# Substitutions in a minibinder against a putative restriction endonuclease domain

Target sequence: MTSDVKFPLTNQELAAIGKDGLVRLPANWDEYWEVLAAAEYRADFYNNEIIASMSYEGDIHSHLASEFGFLLKSIFTDLKSFRVYNSNRPVYIPACKHLKTGVFNSDGMVISLPTTPYEYQKGMTAETTPILLIEILSETTQSYDWGTKLPCYKEIPSLQQIFFIEQSKPKIFVMEREAPNRWVETTLTQAEEAIVIQGQSIPLQKIYRELYF

Starting binder sequence: SLQERLKEKLEELMEKYGKLNPKEVLKKVFEELKEEFKNDPEVLEFQEEPGLVVIIYKNGEFLFTYQPSEKKYGAVLASYDLPVEYLTFEAP

Structure prediction before any mutation:
């Protein structure tokens, strides 16, 4: 019996447990949603575990999140057809890695409208059909992004594009769906190389402007 | 196609049960969809959460949920090779 842990943990209690950027705690569905309702920290859910990040978010991460928020809003301008979220909007994925349920918070998300989010109870929702997701990689947690989030994201039937964005240098991993079970990964490292979103080409030099490495 | 058969069956079930309270609707929809499709070779898993029915199949997924904030049911029929289809049903 694991009744020694009460959810939600405070930020202080969570920090006392986690040392390496992530804490994983066994939890059921209701306990996860209790954390989302009450806690002041982001938490993911995968395979009956709450996964919470203990990493400090640096200024480059915050800058890139803001740049991508602006970029996505400037591209997806038809607000009757699209909605852009930054962080703190969870996505529900029932079929991660052979039917393991996940709920994840990305660093950016675009959905097409209309949408049918899952609603646990009034006002507590997760999206179900994103078309684009981004993650800004940190040194301490990127193995979780590559090893857990990316395989789960690839199982979302509606999803067409995933961008993994380095913050240590101008570098973007572009994952694009070409067929139901086929994704193409391209790595961009040169200033003139560009991601393409909605037919618009955005070079790395524009994305990483005002950053010094 | 499995996605079309799911859509047709859901519409039938909502015609039959849609006036019941939402908890009963979700229970009956889950039970009858599971019984109808449990032997379909494309179906991988049936899942249930509070307010949510899920069917996972080889090329996509079906979600059916009650949204208390709007007093509506929503369904998503998502496949890797077809446009996502959305259905909406009013709740009493």

The target is a putative restriction endonuclease domain-containing protein from Bacteroidota. The binder's strands and loops lie across a site that includes target Tyr92, Pro94, the stretch from Pro114 to Glu119, and Pro157. All structures and outcomes here come from comparing computed models, not from measurement.

Each step alters the running best, initially the starting binder, and is compared with it. Substituted positions always belong to the binder.

## Step 1: P68E

Problem: Loop residue Pro68 rests against target Glu119. What does glutamate do here?

Solution: Predicted binding is much weaker, and no reliable bound arrangement emerges. Glutamate probably repels Glu119, and the loop may miss proline's rigidity.

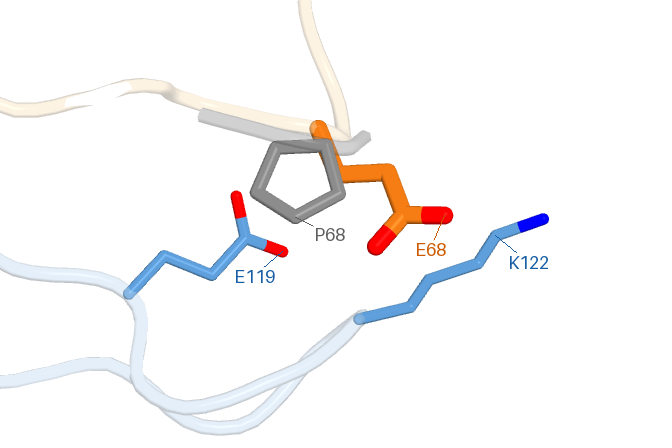
P68E overlaid on the earlier pose near target Glu119 and Lys122, with the old side chain gray, the new one orange and target residues blue. In every panel, a dashed line is a polar contact in that particular model; only those that persist from model to model count as bonds in the text.

## Step 2: Q67F

Problem: Gln67, in strand 3, hydrogen-bonds to the backbone of target Pro117. How does phenylalanine compare?

Solution: It underperforms badly in silico, leaving the binder's placement uncertain. The ring cannot make that hydrogen bond, a likely cause.

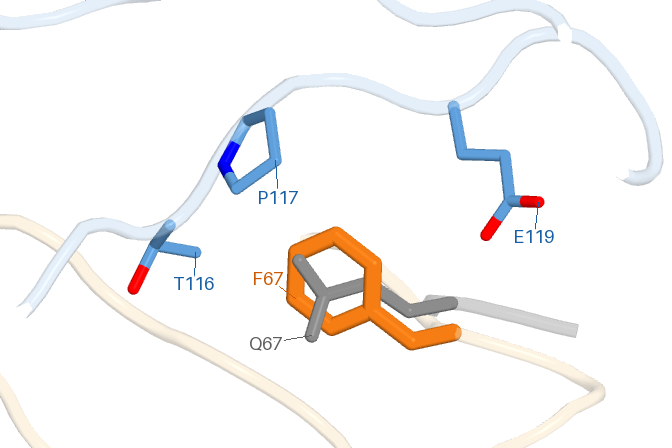
Q67F overlaid on the earlier pose, with target Thr116, Pro117 and Glu119.

## Step 3: S79Y

Problem: Ser79, in strand 4, only grazes target Pro157. What happens with tyrosine?

Solution: Predicted binding is essentially unchanged. Tyr79 finds no consistent partner, although binder Asn59 now meets target Pro180. Position 79 seems peripheral.

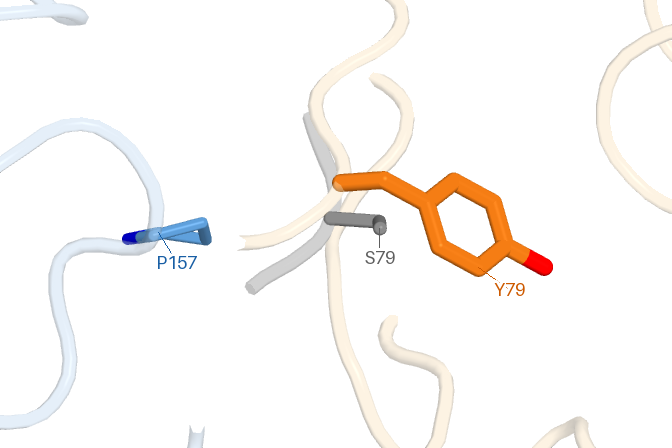
S79Y with target Pro157.

## Step 4: Q47N and E49I

Problem: In strand 1, Gln47 hydrogen-bonds to target Thr101 and the Pro94 backbone, while Glu49 lies against target Trp29. How do asparagine and isoleucine fare?

Solution: The pair is expected to hurt. Ile49 touches target Trp29, Tyr92 and Thr101, but the shorter Asn47 merely brushes Pro94. Lost hydrogen bonds may outweigh added packing, though neither substitution is tested alone.

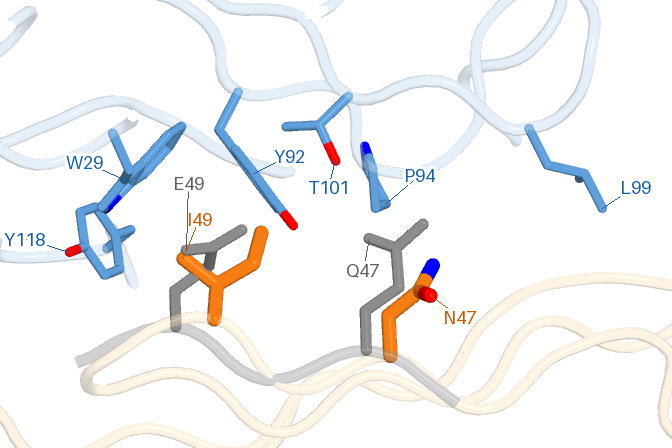
Q47N and E49I with target Trp29, Tyr92, Pro94 and Thr101.

## Step 5: A78P and S79D

Problem: In strand 4, Ala78 sits against target Pro157 and Ser79 skims it. What follows from proline and aspartate?

Solution: Predicted binding is sharply reduced. Pro78 still meets Pro157, while Asp79 has no stable contact. Binder Ser69 loses its backbone hydrogen bond to target Glu119, and binder Tyr86 its bond to target Thr129. Proline, lacking a backbone NH, may distort the strand, but this pair cannot settle the cause.

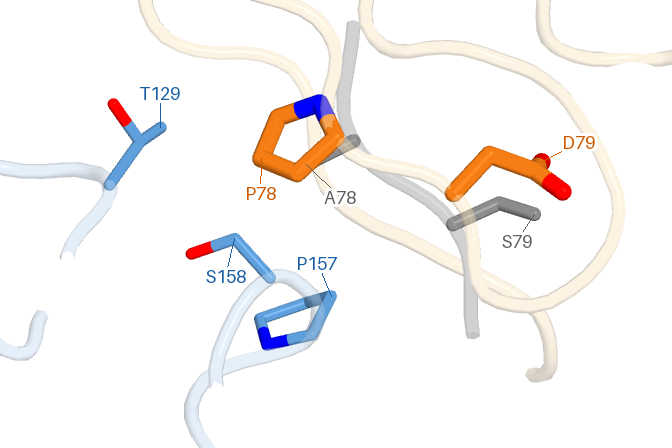
A78P and S79D with target Thr129, Pro157 and Ser158.

## Step 6: T65N

Problem: Thr65, in strand 3, only lightly touches target residues Thr116 through Glu119. What does asparagine change?

Solution: Predicted binding is improved, and T65N joins the running best. Asn65 lies against target Tyr118 and hydrogen-bonds to the Glu119 backbone, probably because its amide reaches farther than threonine's hydroxyl. Binder Gln67 adds a hydrogen bond to target Thr116 and contact with Glu119, while binder Tyr86 loses its bond to target Thr129.

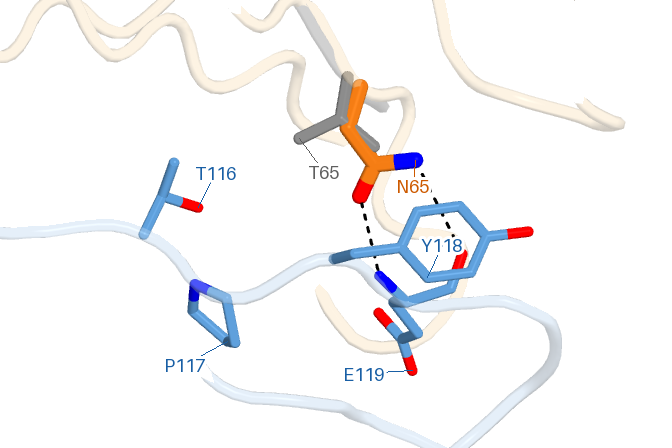
T65N with target Thr116, Pro117, Tyr118 and Glu119.

## Step 7: N65R

Problem: Asn65 engages target Tyr118 and the Glu119 backbone. How does arginine compare?

Solution: The predicted effect is strongly negative, with no dependable docking. Despite the acid nearby, arginine is probably too long for a spot that suits a compact amide.

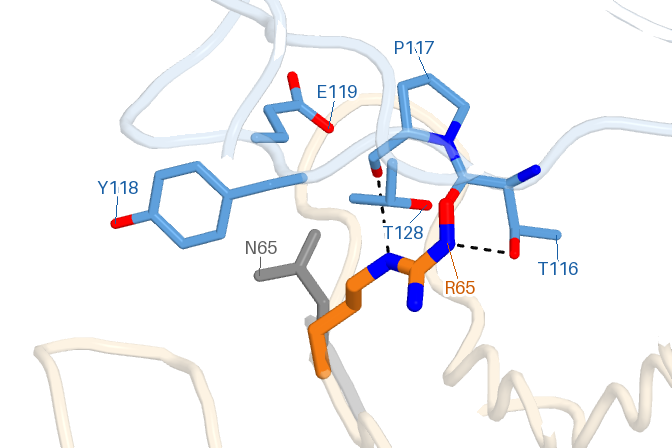
N65R with target Tyr118, Glu119 and their neighbours.

## Step 8: L63F

Problem: Leu63, in strand 3, contacts target Tyr92 and Thr128. What does phenylalanine do?

Solution: Predicted binding is weaker. Phe63 keeps both contacts and adds target Pro94, but binder Gln67 loses its hydrogen bond to target Thr116. The rigid ring may nudge the strand out of position.

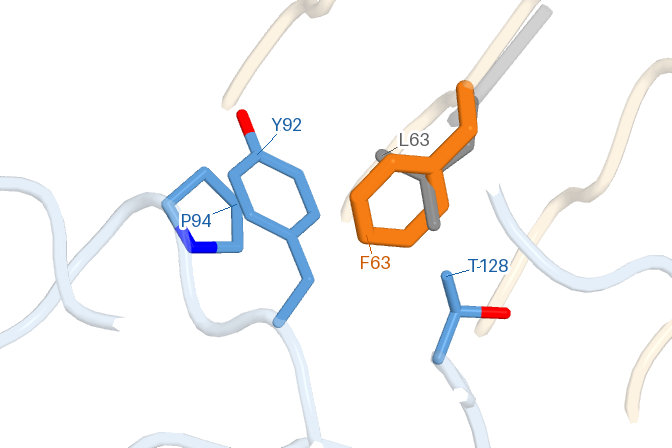
L63F with target Tyr92, Pro94 and Thr128.

## Step 9: E45M

Problem: Glu45, in strand 1, leans on target Leu99. How does methionine fare?

Solution: It is expected to hurt greatly, and the complex cannot be placed with confidence. The contacts do not explain this, since methionine should suit a leucine neighbour.

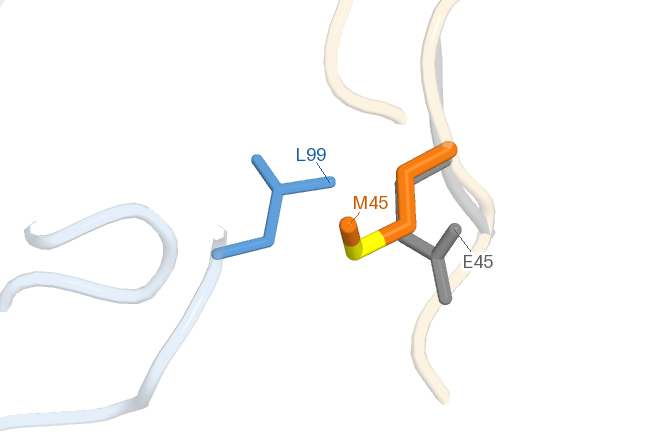
E45M overlaid on the earlier pose, with target Leu99.

## Step 10: S79D

Problem: Ser79 sits at the fringe of target Pro157. What does aspartate do by itself?

Solution: The predicted effect is neutral, and serine stays. Asp79 also just grazes Pro157. Binder Tyr86 gains hydrogen bonds to target Pro114 and Thr129, while binder Gln67 loses its bond to target Thr116 and Val76 its contact there. This points to A78P in step 5, although the background now differs.

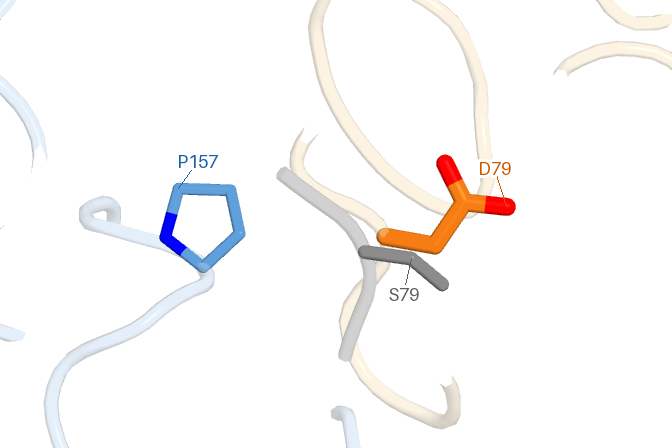
S79D with target Pro157.

## Step 11: L52D

Problem: Leu52, in strand 2, nestles against target Tyr92 and Tyr118. What happens with aspartate?

Solution: Predicted binding is far weaker, with no trustworthy bound model. A charge against these rings probably costs both hydrophobic contact and hydration.

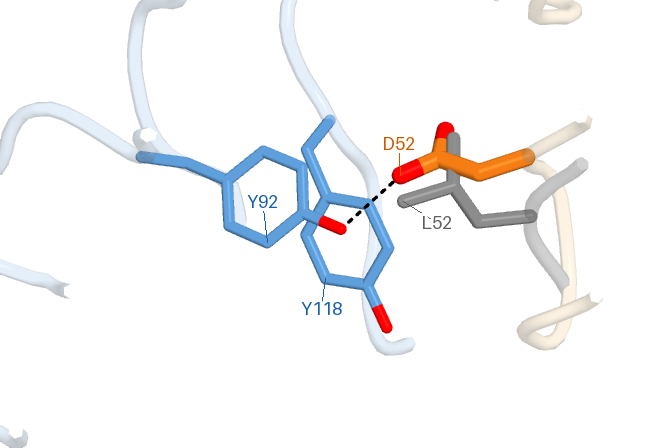
L52D with target Tyr92 and Tyr118.

## Step 12: Q67E

Problem: Gln67 hydrogen-bonds to target Thr116 and the Pro117 backbone, and touches Glu119. How does glutamate compare?

Solution: It underperforms severely in silico, and the binding mode becomes uncertain. Though similar in shape, glutamate cannot donate a hydrogen bond to a backbone carbonyl and probably repels Glu119.

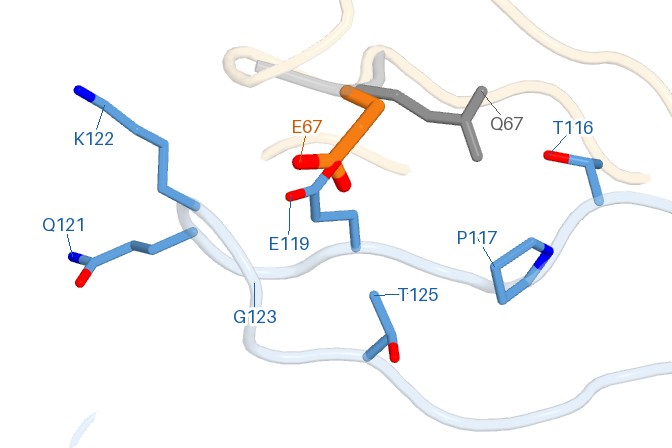
Q67E overlaid on the earlier pose, with target Thr116, Pro117, Glu119 and Lys122.

## Step 13: L52W

Problem: Leu52 contacts target Tyr92 and Tyr118. What does tryptophan do there?

Solution: Predicted binding is greatly reduced. Trp52 keeps both contacts, hydrogen-bonds to Tyr92 and reaches target Pro117 and Thr128. Some contacts form elsewhere, but binder Glu49 and Pro50 leave target Trp29, and binder Gln47 loses its bond to target Pro94. The bulky ring seems to pry that edge away.

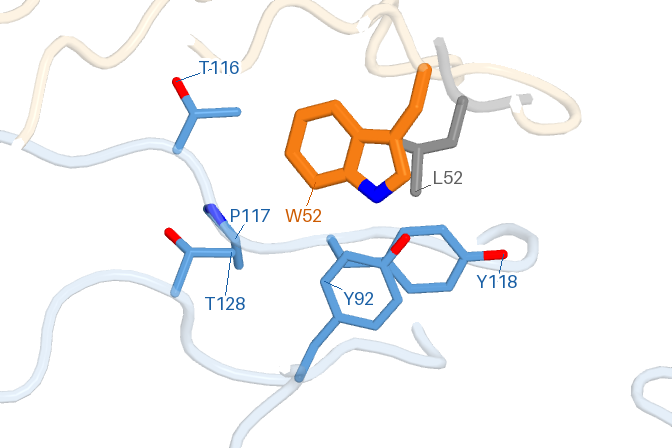
L52W with target Tyr92, Pro117, Tyr118 and Thr128.

## Step 14: E61Y and L63M

Problem: In strand 3, Glu61 touches target Pro94 and Pro157, and Leu63 touches target Tyr92 and Thr128. How do tyrosine and methionine fare?

Solution: The pair outperforms the running best in silico and is carried forward. Both positions keep their contacts, while Tyr61 adds a hydrogen bond to the Thr128 backbone and Met63 reaches target Tyr118. Binder Pro68 gains target Gln121, though binder Pro50 lets go of target Trp29 and Tyr118. An aromatic ring plausibly suits the prolines, and flexible methionine may fit where phenylalanine does not, but the credit cannot be divided.

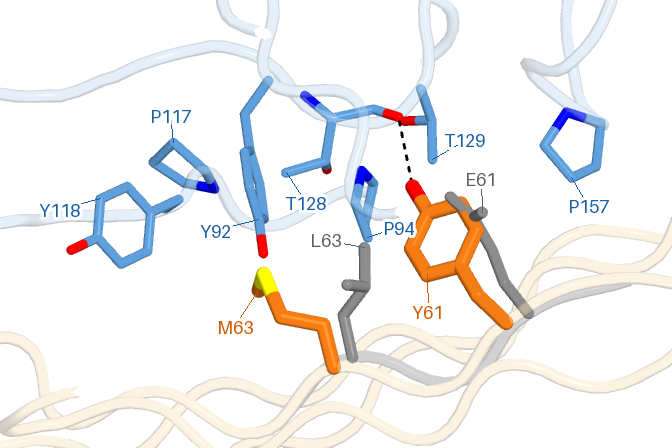
E61Y and L63M with target Tyr92, Pro94, Tyr118, Thr128 and Pro157.

## Step 15: Y80R

Problem: Loop residue Tyr80 hydrogen-bonds to the side chain and backbone of target Glu155, and touches target Pro157, Arg177 and Pro180. What does arginine change?

Solution: It is expected to help, and Y80R enters the running best. Arg80 keeps the backbone bond and proline contacts and forms a salt bridge with Glu155, which apparently outweighs the like charge of Arg177. Binder Asp81, Val84 and Tyr86 gain interactions with target Pro180, Ser158 and Thr129, respectively.

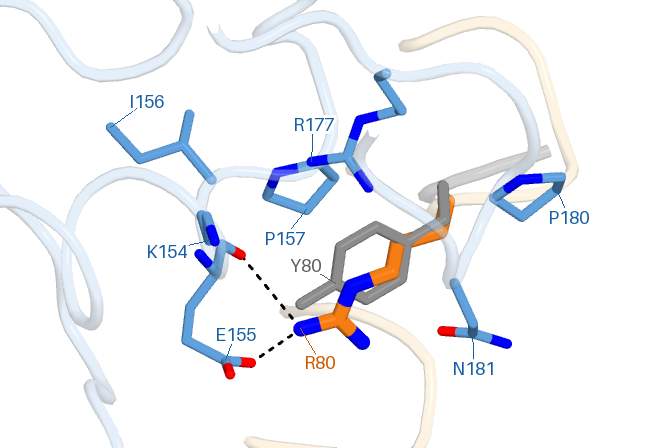
Y80R with target Glu155, Pro157, Arg177 and Pro180.

## Step 16: E45D and Y86R

Problem: Glu45 meets target Leu99, while Tyr86, in strand 5, lies against target Pro114, Thr115 and Thr129 and hydrogen-bonds to the last. What follows from aspartate and arginine?

Solution: Predicted binding is about the same, so neither is kept. Asp45 scarcely reaches Leu99. Arg86 retains the Thr129 bond, adds one to the Pro114 backbone and touches target Thr116. Binder Val76 also meets Thr116, while Gln67 loses its bond there. Gains and losses may cancel.

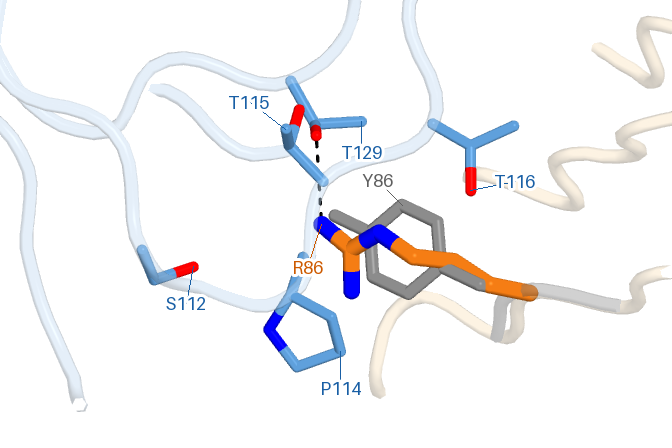
Y86R with target Pro114, Thr115, Thr116 and Thr129.

## Step 17: Q67N

Problem: Gln67 hydrogen-bonds to target Thr116 and the Pro117 backbone, beside Glu119. How does asparagine compare?

Solution: The predicted effect is strongly negative. Asn67 bonds to Glu119 instead, apparently too short to reach the former partners. Binder Met63 trades target Tyr118 for Pro94, and binder Ile56 and Asp81 lose target Pro94 and Pro180, respectively.

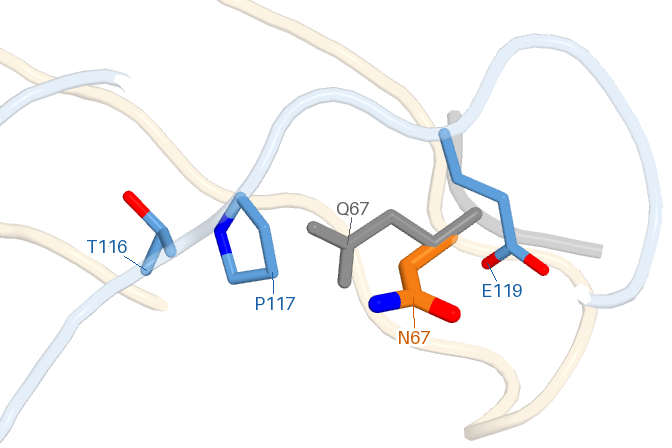
Q67N with target Thr116, Pro117 and Glu119.

## The resulting design

The overall best carries E61Y, L63M, T65N and Y80R. Its modelled interface is confident, and its predicted binding is much stronger than the starting binder's.

Final binder sequence: SLQERLKEKLEELMEKYGKLNPKEVLKKVFEELKEEFKNDPEVLEFQEEPGLVVIIYKNGYFMFNYQPSEKKYGAVLASRDLPVEYLTFEAP

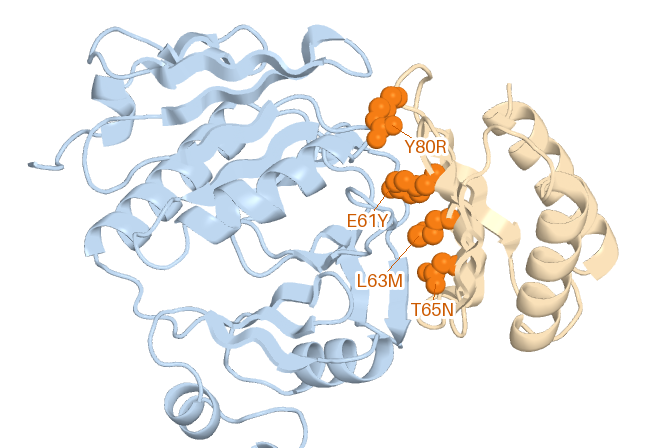
The final complex, with the target pale blue, the binder pale orange and the side chains that differ from the start as orange spheres.

## What the target wants

Against target Tyr92 and Tyr118, the predictions favor medium-sized nonpolar side chains: leucine at binder position 52, rather than aspartate or tryptophan, and methionine or leucine at 63, rather than phenylalanine. Met63 is favored together with Tyr61, which covers target Pro94 and Pro157.

Along target Thr116 to Glu119, they favor neutral amides of the right length, Asn65 and Gln67, followed by Pro68. Arginine at 65, phenylalanine, glutamate or asparagine at 67, and glutamate at 68 are all strongly disfavored.

Near target Glu155, they favor arginine at binder position 80. Position 79 tolerates the substitutions tried, and Arg86 is tolerated alongside Asp45. Methionine at 45, the Q47N and E49I pair and, probably, proline at 78 are best avoided. Throughout, the models favor a fit that preserves neighbouring hydrogen bonds over extra contact from a bulkier side chain.